# Designing an antibody Fv against an ArnR1-like winged helix protein

The target is an ArnR1-like winged helix-turn-helix domain-containing protein from unclassified Theionarchaea.

Target sequence: MVTEDDFFQVLGAKDTMKILEYLNQHGGGFYTDLTEVTNTFTVNMRLRELLLFNLIQDHELENGEKWYSLTEKGQQIVELMKDLVKLVGRCSNG

Starting Fv, numbered sequentially along each chain: VH: EVQLVQSGAEVKKPGESLKISCKGSGYTFTSYSMHWVRQAPGQRLEWMGSIRTYLGTPAYNQKFKDRFVFSLDTSVSTAYLQISSLKAEDTAVYYCARTQNGYLGYWGQGTTVTVSS VL: DIQMTQSPSSVSASVGDRVTITCSASQGIHHNLNWYQQKPGKAPKLLIYHVLILQSGVPSRFSGSGSGTDFTLTISSLQPEDFATYYCQYLHGDLSTFGGGTKLEIK

A model of the two together, with the target as the first chain:
């Protein structure tokens, strides 16, 4: 069972929103695309957590490469978080 | 399972108004945006716009900013497209479709609108 | 606004043929492109989303490729039931544009 505290910890963790926003803007991404957003250690941790919370999904292509994209919940979370950032008075993407 | 059921065909005269309904079932209505797509006879699909169902925030394609109004009744999980001052060029099939993270995975059956004198 | 140019506008092919349909965007759209199939009198049906991902229940003879501005839908071995019009679509946030469609006729 995933707790509310666990959820907020993941959302506030380093580069969570950078990864989610990358996937939002690009319509998805390969693992290697995400390692350009942040370092390999962080990407590996965040992918596990985001998959667990059902905020992203993976797809294995015929060549064995994995493609990551937002789920419906992930898309909604990104949109809500951007609205929250606007309320705090920031103009940039969170 | 997810279903979108639209109201029936309409035959109208120029200058009249109409309101098309799209009832969603099998999912949490307010968790997904609703899109409207038009297809005139023999023509391409045209994206008309969308409405975020949680707050009721519409976004319109510039071409459809006048005479076309998106609205909701979340108590009955229904989205509406209202067209006022109908013109002959409004003759088309109108679809509702639910988004799933950047694609339209579920479509209504379409509502055929015929506007003729 | 982003323009979507689809080609060819129509194609006639035989069962078993490999068919390729292209879609070009007027500016970079990353992977924010979907493909739909529409048969006469029916609502469009999603085939491929985010350029690459086959929708559940869609036969594996359909595939998508591309990124940025140039995208391709491929049917590797055409079947009689593939007679339809195919549309590409850019969709991101509160903005979307469909291509002009490609009518596929089976001979």
């Amino acid at each position: 069972m995933v707790t509310e505290d666990d959820f907020f910890q993941v959302l506030g963790a380093k580069d969570t929103m950078k990864i989610l926003e990358y996937l939002n803007q690009h319509g998805g991404g390969f693992y290697t695309d995400l390692t350009e957003v942040t370092n390999t250690f962080t990407v590996n941790m965040r992918l596990r957590e985001l998959l667990l919370f059902n905020l992203i999904q993976d797809h294995e292509l015929e060549n064995g490469e994995k493609w990551y994209s937002l789920t419906e919940k992930g898309q909604q979370i990104v949109e809500l978080m951007k609205d929250l950032v606007k309320l705090v008075g920031r103009c940039s993407n969170g | 399972e997810v279903q979108l059921v639209q109201s029936g065909a309409e035959v109208k005269k120029p200058g009249e108004s109409l309101k098309i309904s799209c009832k969603g079932s099998g999912y949490t209505f307010t968790s997904y945006s609703m899109h409207w797509v038009r297809q005139a006879p023999g023509q391409r699909l045209e994206w008309m716009g969308s409405i975020r169902t949680y707050l009721g925030t519409p976004a319109y394609n510039q071409k459809f900013k006048d005479r076309f109004v998106f609205s909701l009744d979340t108590s009955v999980s229904t989205a509406y497209l209202q067209i006022s001052s109908l013109k002959a060029e409004d003759t088309a099939v109108y679809y509702c479709a639910r988004t799933q993270n950047g694609y339209l995975g579920y479509w209504g059956q379409g509502t055929t609108v015929t506007v003729s004198s | 606004d982003i323009q979507m140019t689809q080609s060819p506008s129509s194609v006639s092919a035989s069962v078993g043929d490999r068919v390729t349909i292209t879609c070009s965007a007027s500016q970079g759209i990353h992977h924010n492109l979907n493909w739909y199939q529409q048969k006469p009198g029916k609502a469009p049906k999603l085939l491929i989303y985010h350029v690459l991902i086959l929708q559940s229940g869609v036969p594996s003879r359909f595939s998508g490729s591309g990124s940025g501005t140039d995208f391709t839908l491929t049917i590797s071995s055409l079947q009689p039931e593939d007679f339809a019009t195919y549309y590409c679509q850019y969709l991101h946030g509160d903005l979307s544009t469909f291509g002009g469609g490609t009518k596929l006729e089976i001979k």

Every structure and binding outcome here comes from a prediction model, and none is measured.

## The heavy-chain loops

What does T to S at position H:99, in CDR-H3, do? (H: and L: mark the binder's heavy and light chains; unprefixed residues are the target's.) The predicted effect is neutral, and the parent sequence, the best design so far, stays. Neither residue touches the target consistently, so removing a methyl group has little to disturb.

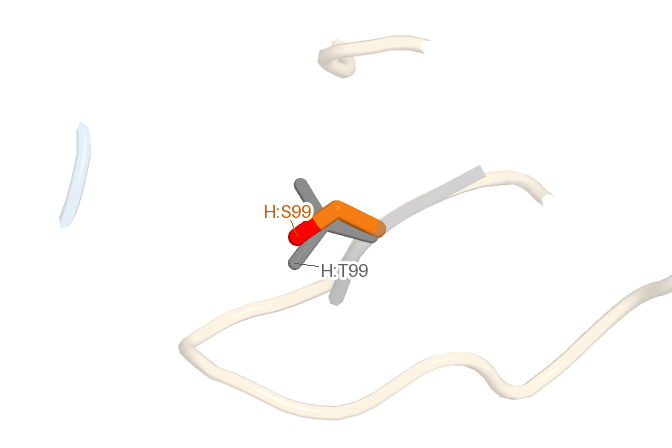
T to S at position H:99, with no target residue close enough to draw; close-ups show old side chains in gray, new ones in orange and target residues in blue. These views use one predicted model apiece and draw its polar contacts as dashes; some don't hold up in repeat predictions, and the text doesn't count them.

What about S to Q at position H:31 together with Y to W at position H:32? The variant scores far below the parent sequence. In CDR-H1, H:S31 grazes Q76 and H:Y32 rests against E72, but the mutated Fv cannot be placed reliably. Two larger side chains may crowd this target helix, though neither can be blamed individually.

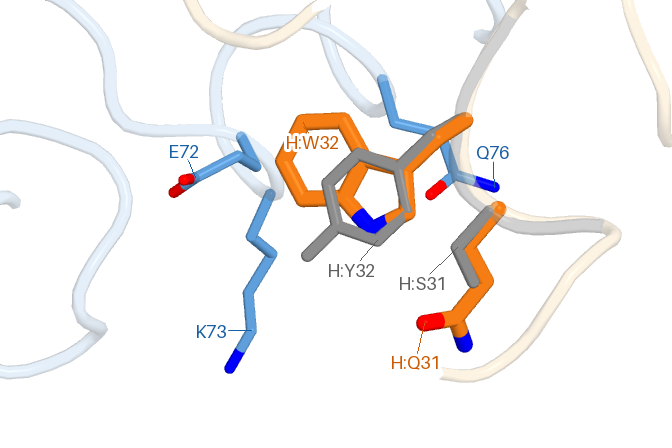
S to Q at position H:31 and Y to W at position H:32, laid onto the parent's pose, with E72, K73 and Q76.

How does R to Q at position H:52, in CDR-H2, fare? It is computed to be strongly unfavorable, and the binding pose becomes uncertain. H:R52 only brushes E79 and D83, but both are acidic. Opposite charges attract even without close contact, which may be what neutral glutamine gives up.

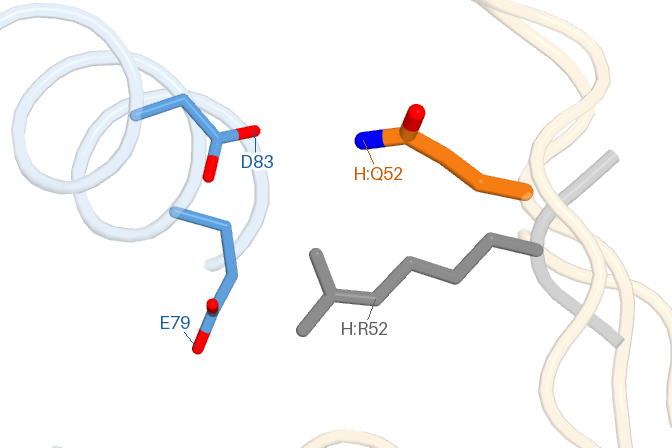
R to Q at position H:52, with E79 and D83.

And Y to I at position H:32 on its own? It scores level with the parent sequence and is not kept. The packing against E72 gives way to glancing contact with Q75 and Q76, suggesting that the aromatic ring is dispensable.

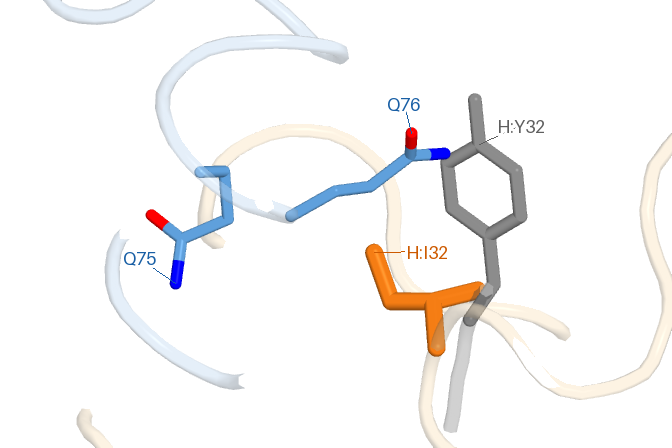
Y to I at position H:32, with the old binder laid onto the new pose, beside Q75 and Q76.

## The light-chain framework and CDR1 loops

What happens with Y to R at position L:49, in the framework? The modelled interface deteriorates. H:R52 is still in place, yet no dependable pose emerges. L:Y49 makes only faint contact with H59, on a target strand, so the contacts say little about why. A flexible, charged side chain may be a poor substitute for a ring here.

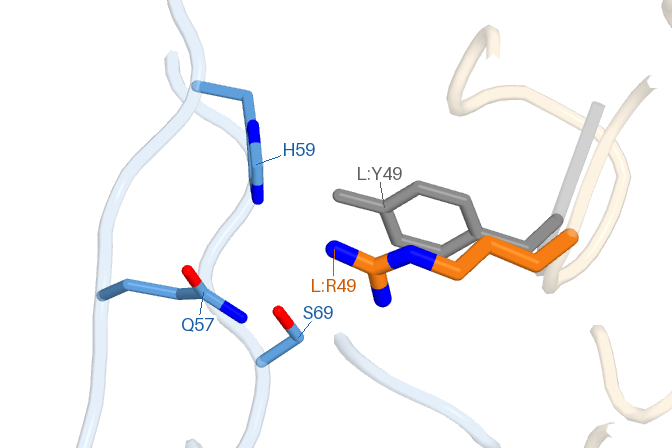
Y to R at position L:49, with Q57, H59 and S69.

How does S to D at position H:31 compare? It is superior by the score and becomes the parent sequence. Where serine merely grazes Q76, H:D31 hydrogen-bonds to it through its own backbone. L:Y49 also gains a hydrogen bond to H59, while H:N101 lets go of L70. Since the carboxylate makes no direct bond, the benefit may come from a small reseating of the Fv.

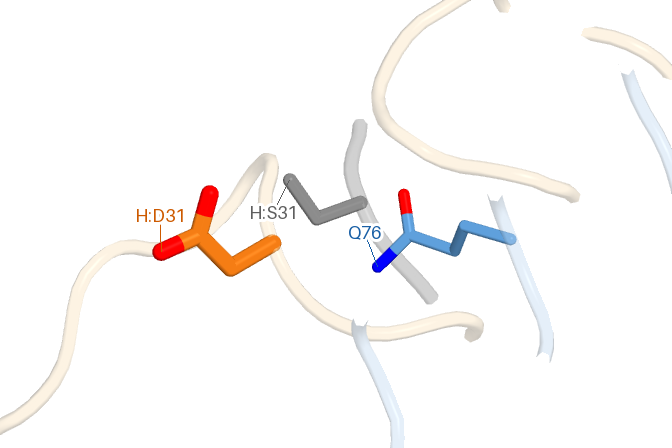
S to D at position H:31, with Q76.

What comes of pairing H to M at position L:31 with Y to R at position L:49? The predicted effect is strongly negative, with no trustworthy pose. In the parent sequence, L:H31 shares a backbone-to-backbone hydrogen bond with H26 and lies against G27 and W67, while L:Y49 bonds to and packs against H59. Arginine already scores poorly alone, so methionine's share is unknown.

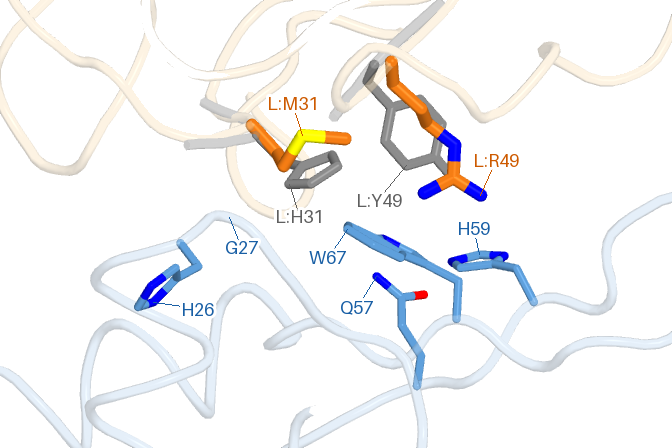
H to M at position L:31 and Y to R at position L:49, with H26, G27, Q57, H59 and W67.

## CDR-H3 and CDR-L2

What do N to D at position H:101 and L to F at position L:52 do together? The modelled interface improves, and both mutations are carried forward. Like asparagine, H:D101 packs against T71 and hydrogen-bonds with E72, using both its own backbone and the target's, and it adds contact with Q57. L:F52 retains the packing on W67, and its broader ring also reaches L61. Nearby, L:H31 gains a further bond to the backbone of H26. Either mutation, or both, could be responsible.

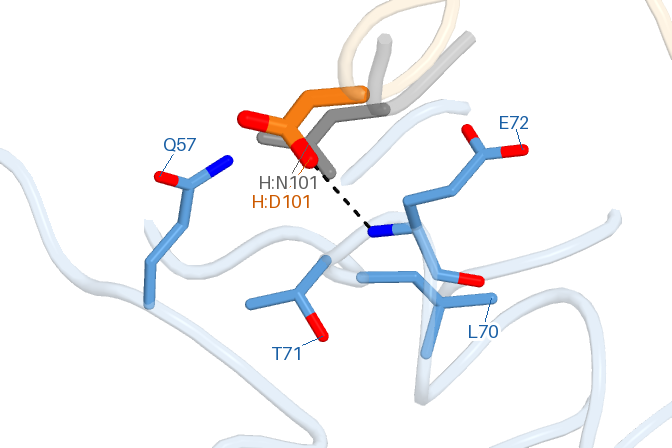
N to D at position H:101, with Q57, L70, T71 and E72.

How does D to E at position H:101 work out? The variant scores below the parent sequence. Glutamate hydrogen-bonds to Q57 and still packs against Q57 and T71, but the bonds with E72 disappear, as does the packing of L:H50 on G27. The charge is unchanged, so the extra methylene probably spoils the fit at the start of the E72 helix.

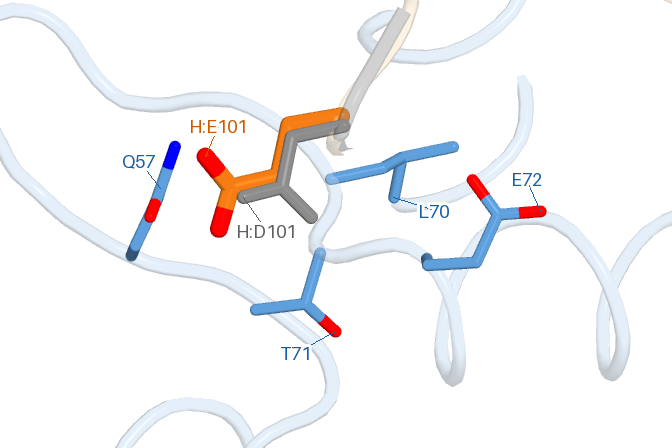
D to E at position H:101, with Q57, L70, T71 and E72.

What of D to N at position H:31 combined with F to L at position L:52? The pair is computed to be unfavorable. H:N31 preserves the backbone bond to Q76 but lacks the negative charge. Leucine touches W67 without reaching L61, and L:H31 loses its added bond to H26, although L:H92 picks up packing on Q25. The cost cannot be assigned to either mutation.

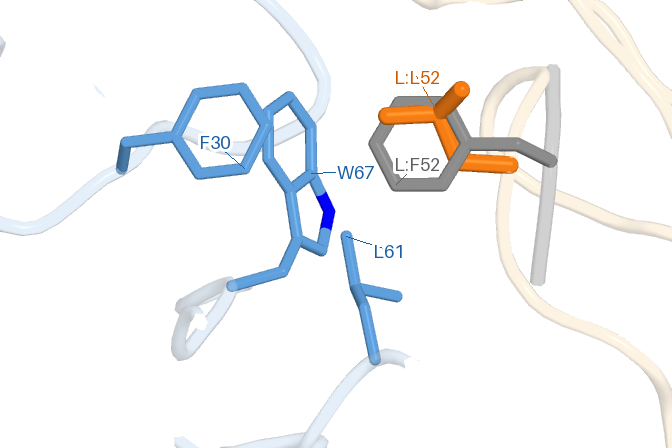
F to L at position L:52, with F30, L61 and W67.

Where does D to Y at position H:101 land? Far below the parent sequence, by the score. Tyrosine keeps the T71 packing and the bond from its own backbone to E72, but loses both the bond to E72's backbone and the Q57 contact. L:H50 also leaves G27. A bulky ring seems unable to stand in for a short polar group.

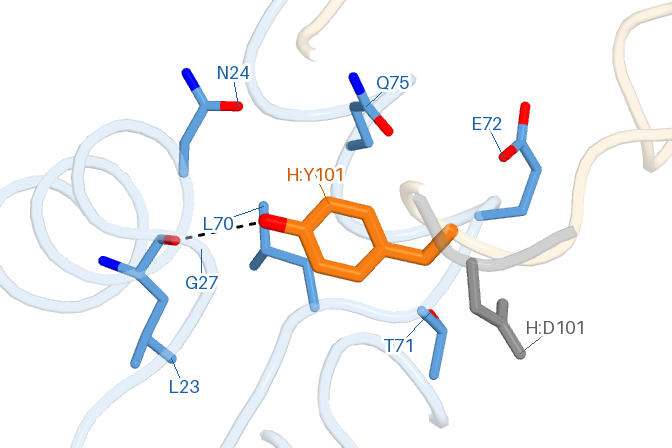
D to Y at position H:101, with L23, N24, G27, L70, T71, E72 and Q75.

What about D to P at position H:101? The predicted effect is negative. Proline packs against L70, T71, E72 and Q75, but with no backbone NH or polar side chain, it retains none of aspartate's hydrogen bonds. H:S33 starts bonding to E72, while H:D31 loses Q76. The broader packing apparently does not repay these losses.

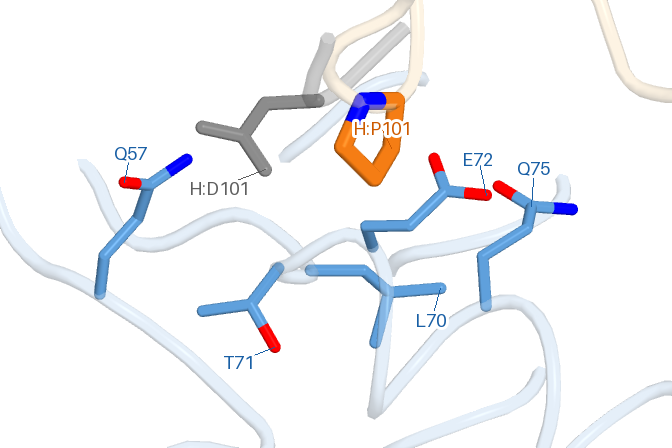
D to P at position H:101, with Q57, L70, T71, E72 and Q75.

And D to W at position H:101? This variant is markedly inferior by the score. Tryptophan lies against Q57 and T71 but makes no bond with E72, and a new bond from L:H92 to N24 does not rescue it. Every replacement for aspartate loses the bond to E72's backbone, and the bulkiest fare worst, which points to a site suited to small polar residues.

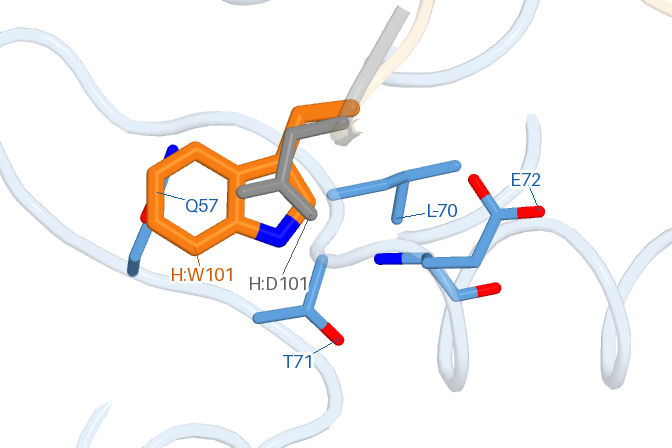
D to W at position H:101, with Q57, L70, T71 and E72.

What follows from H to S at position L:50? The score hardly moves, and histidine stays. Serine maintains the hydrogen bond to the backbone of G27 and packs against W67 in place of G27, while L:H92 gains contact with Q25. A small hydroxyl seems to serve about as well as the ring.

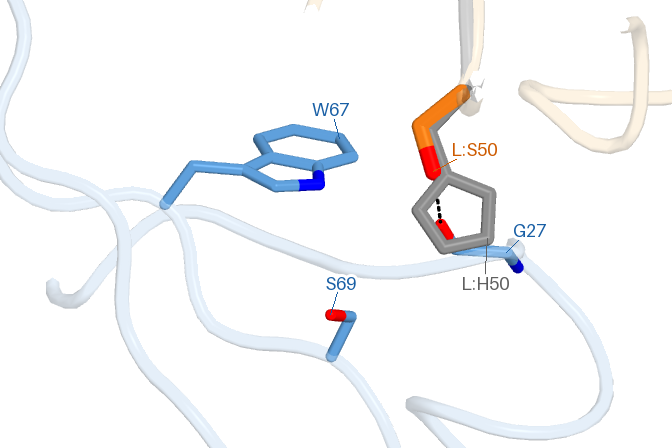
H to S at position L:50, with G27, W67 and S69.

How does G to L at position H:102 turn out? The modelled interface deteriorates. Glycine only skims E72 and Q75, whereas leucine presses against both and against L70. Elsewhere, H:S33 bonds to E72, L:H50 meets S69 and L:F52 meets F30, but H:D31 loses its bond to Q76, as in the proline variant. The added bulk may shift the Fv, or the loop may need glycine's flexibility.

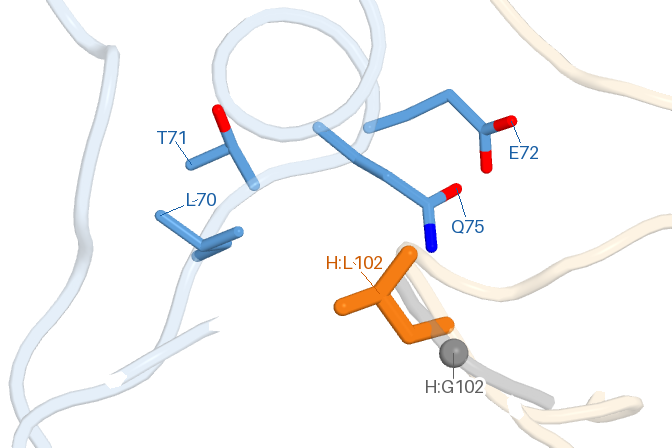
G to L at position H:102, with L70, T71, E72 and Q75.

What is the effect of F to I at position L:52? The predicted effect is negligible, so phenylalanine remains. Isoleucine holds on to W67, while the L61 contact and the added bond from L:H31 to H26 vanish. The earlier variant with leucine loses the same contacts, so those losses alone probably do not explain its lower score.

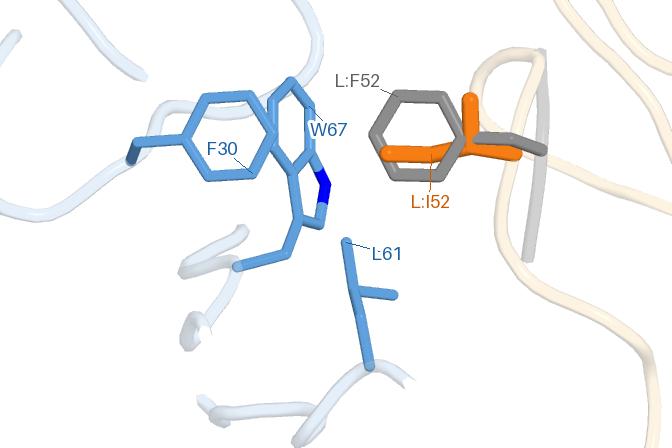
F to I at position L:52, with F30, L61 and W67.

## CDR-L1 and the target's N24–G27 turn

What does N to H at position L:32 bring? It is computed to be favorable and is kept. Asparagine hydrogen-bonds to the backbone of Q25 and G27. Histidine preserves those bonds and also reaches the backbone of N24, although L:H50 stops packing against G27. The end of a helix exposes carbonyl oxygens, and the imidazole ring plausibly fits them better.

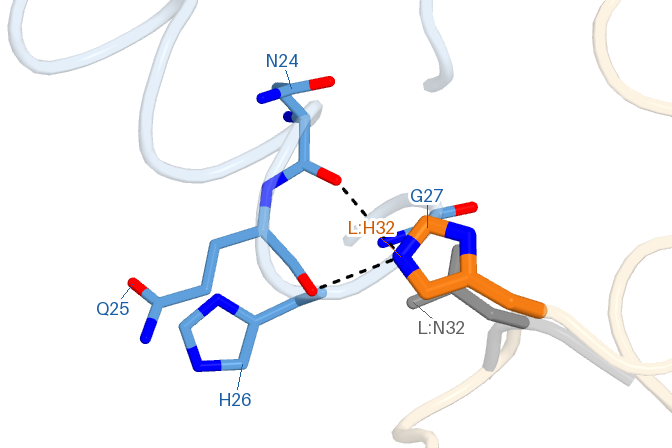
N to H at position L:32, with N24, Q25, H26 and G27.

## What this target wants

The variant with L:H32 is the best overall and scores far above the starting Fv, with a moderately confident predicted interface. It carries S to D at position H:31, N to D at position H:101, N to H at position L:32 and L to F at position L:52.

Final sequence: VH: EVQLVQSGAEVKKPGESLKISCKGSGYTFTDYSMHWVRQAPGQRLEWMGSIRTYLGTPAYNQKFKDRFVFSLDTSVSTAYLQISSLKAEDTAVYYCARTQDGYLGYWGQGTTVTVSS VL: DIQMTQSPSSVSASVGDRVTITCSASQGIHHHLNWYQQKPGKAPKLLIYHVFILQSGVPSRFSGSGSGTDFTLTISSLQPEDFATYYCQYLHGDLSTFGGGTKLEIK

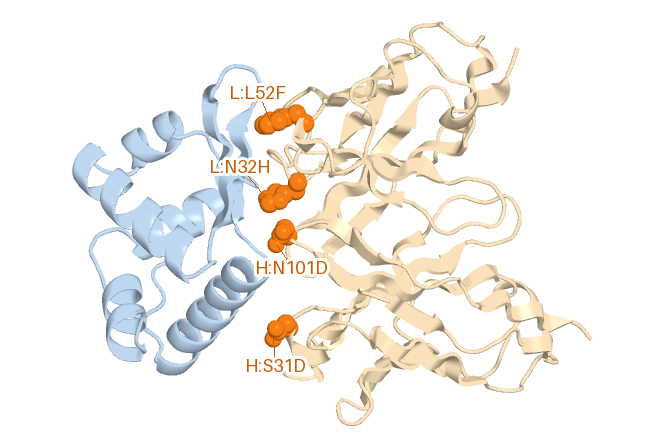
The final complex, with the target in pale blue, the binder in pale orange and side chains that differ from the start as orange spheres.

The predictions favor hydrogen bonds to the target's exposed backbone. At N24 through G27, L:H31 and L:H32 supply them, and L:H30 packs alongside. At T71 and E72, the preferred partner is short and polar: H:D101 bonds to E72's backbone and, in the final model, to Q57. H:T99 now bonds to E72 too, while aspartate is favored at H:31, beside Q76.

On the target's strands, the models favor keeping L:Y49 against H59, with hydrophobic side chains at L:52 and L:53 covering W67. There is some latitude, since isoleucine at L:52 or H:32, or serine at L:50, changes little.

The predictions disfavor longer, aromatic or proline residues at H:101, leucine in place of H:G102, arginine at L:49, and enlarging H:31 and H:32 together. They also favor keeping the positive H:R52 near E79 and D83, however light its contact looks.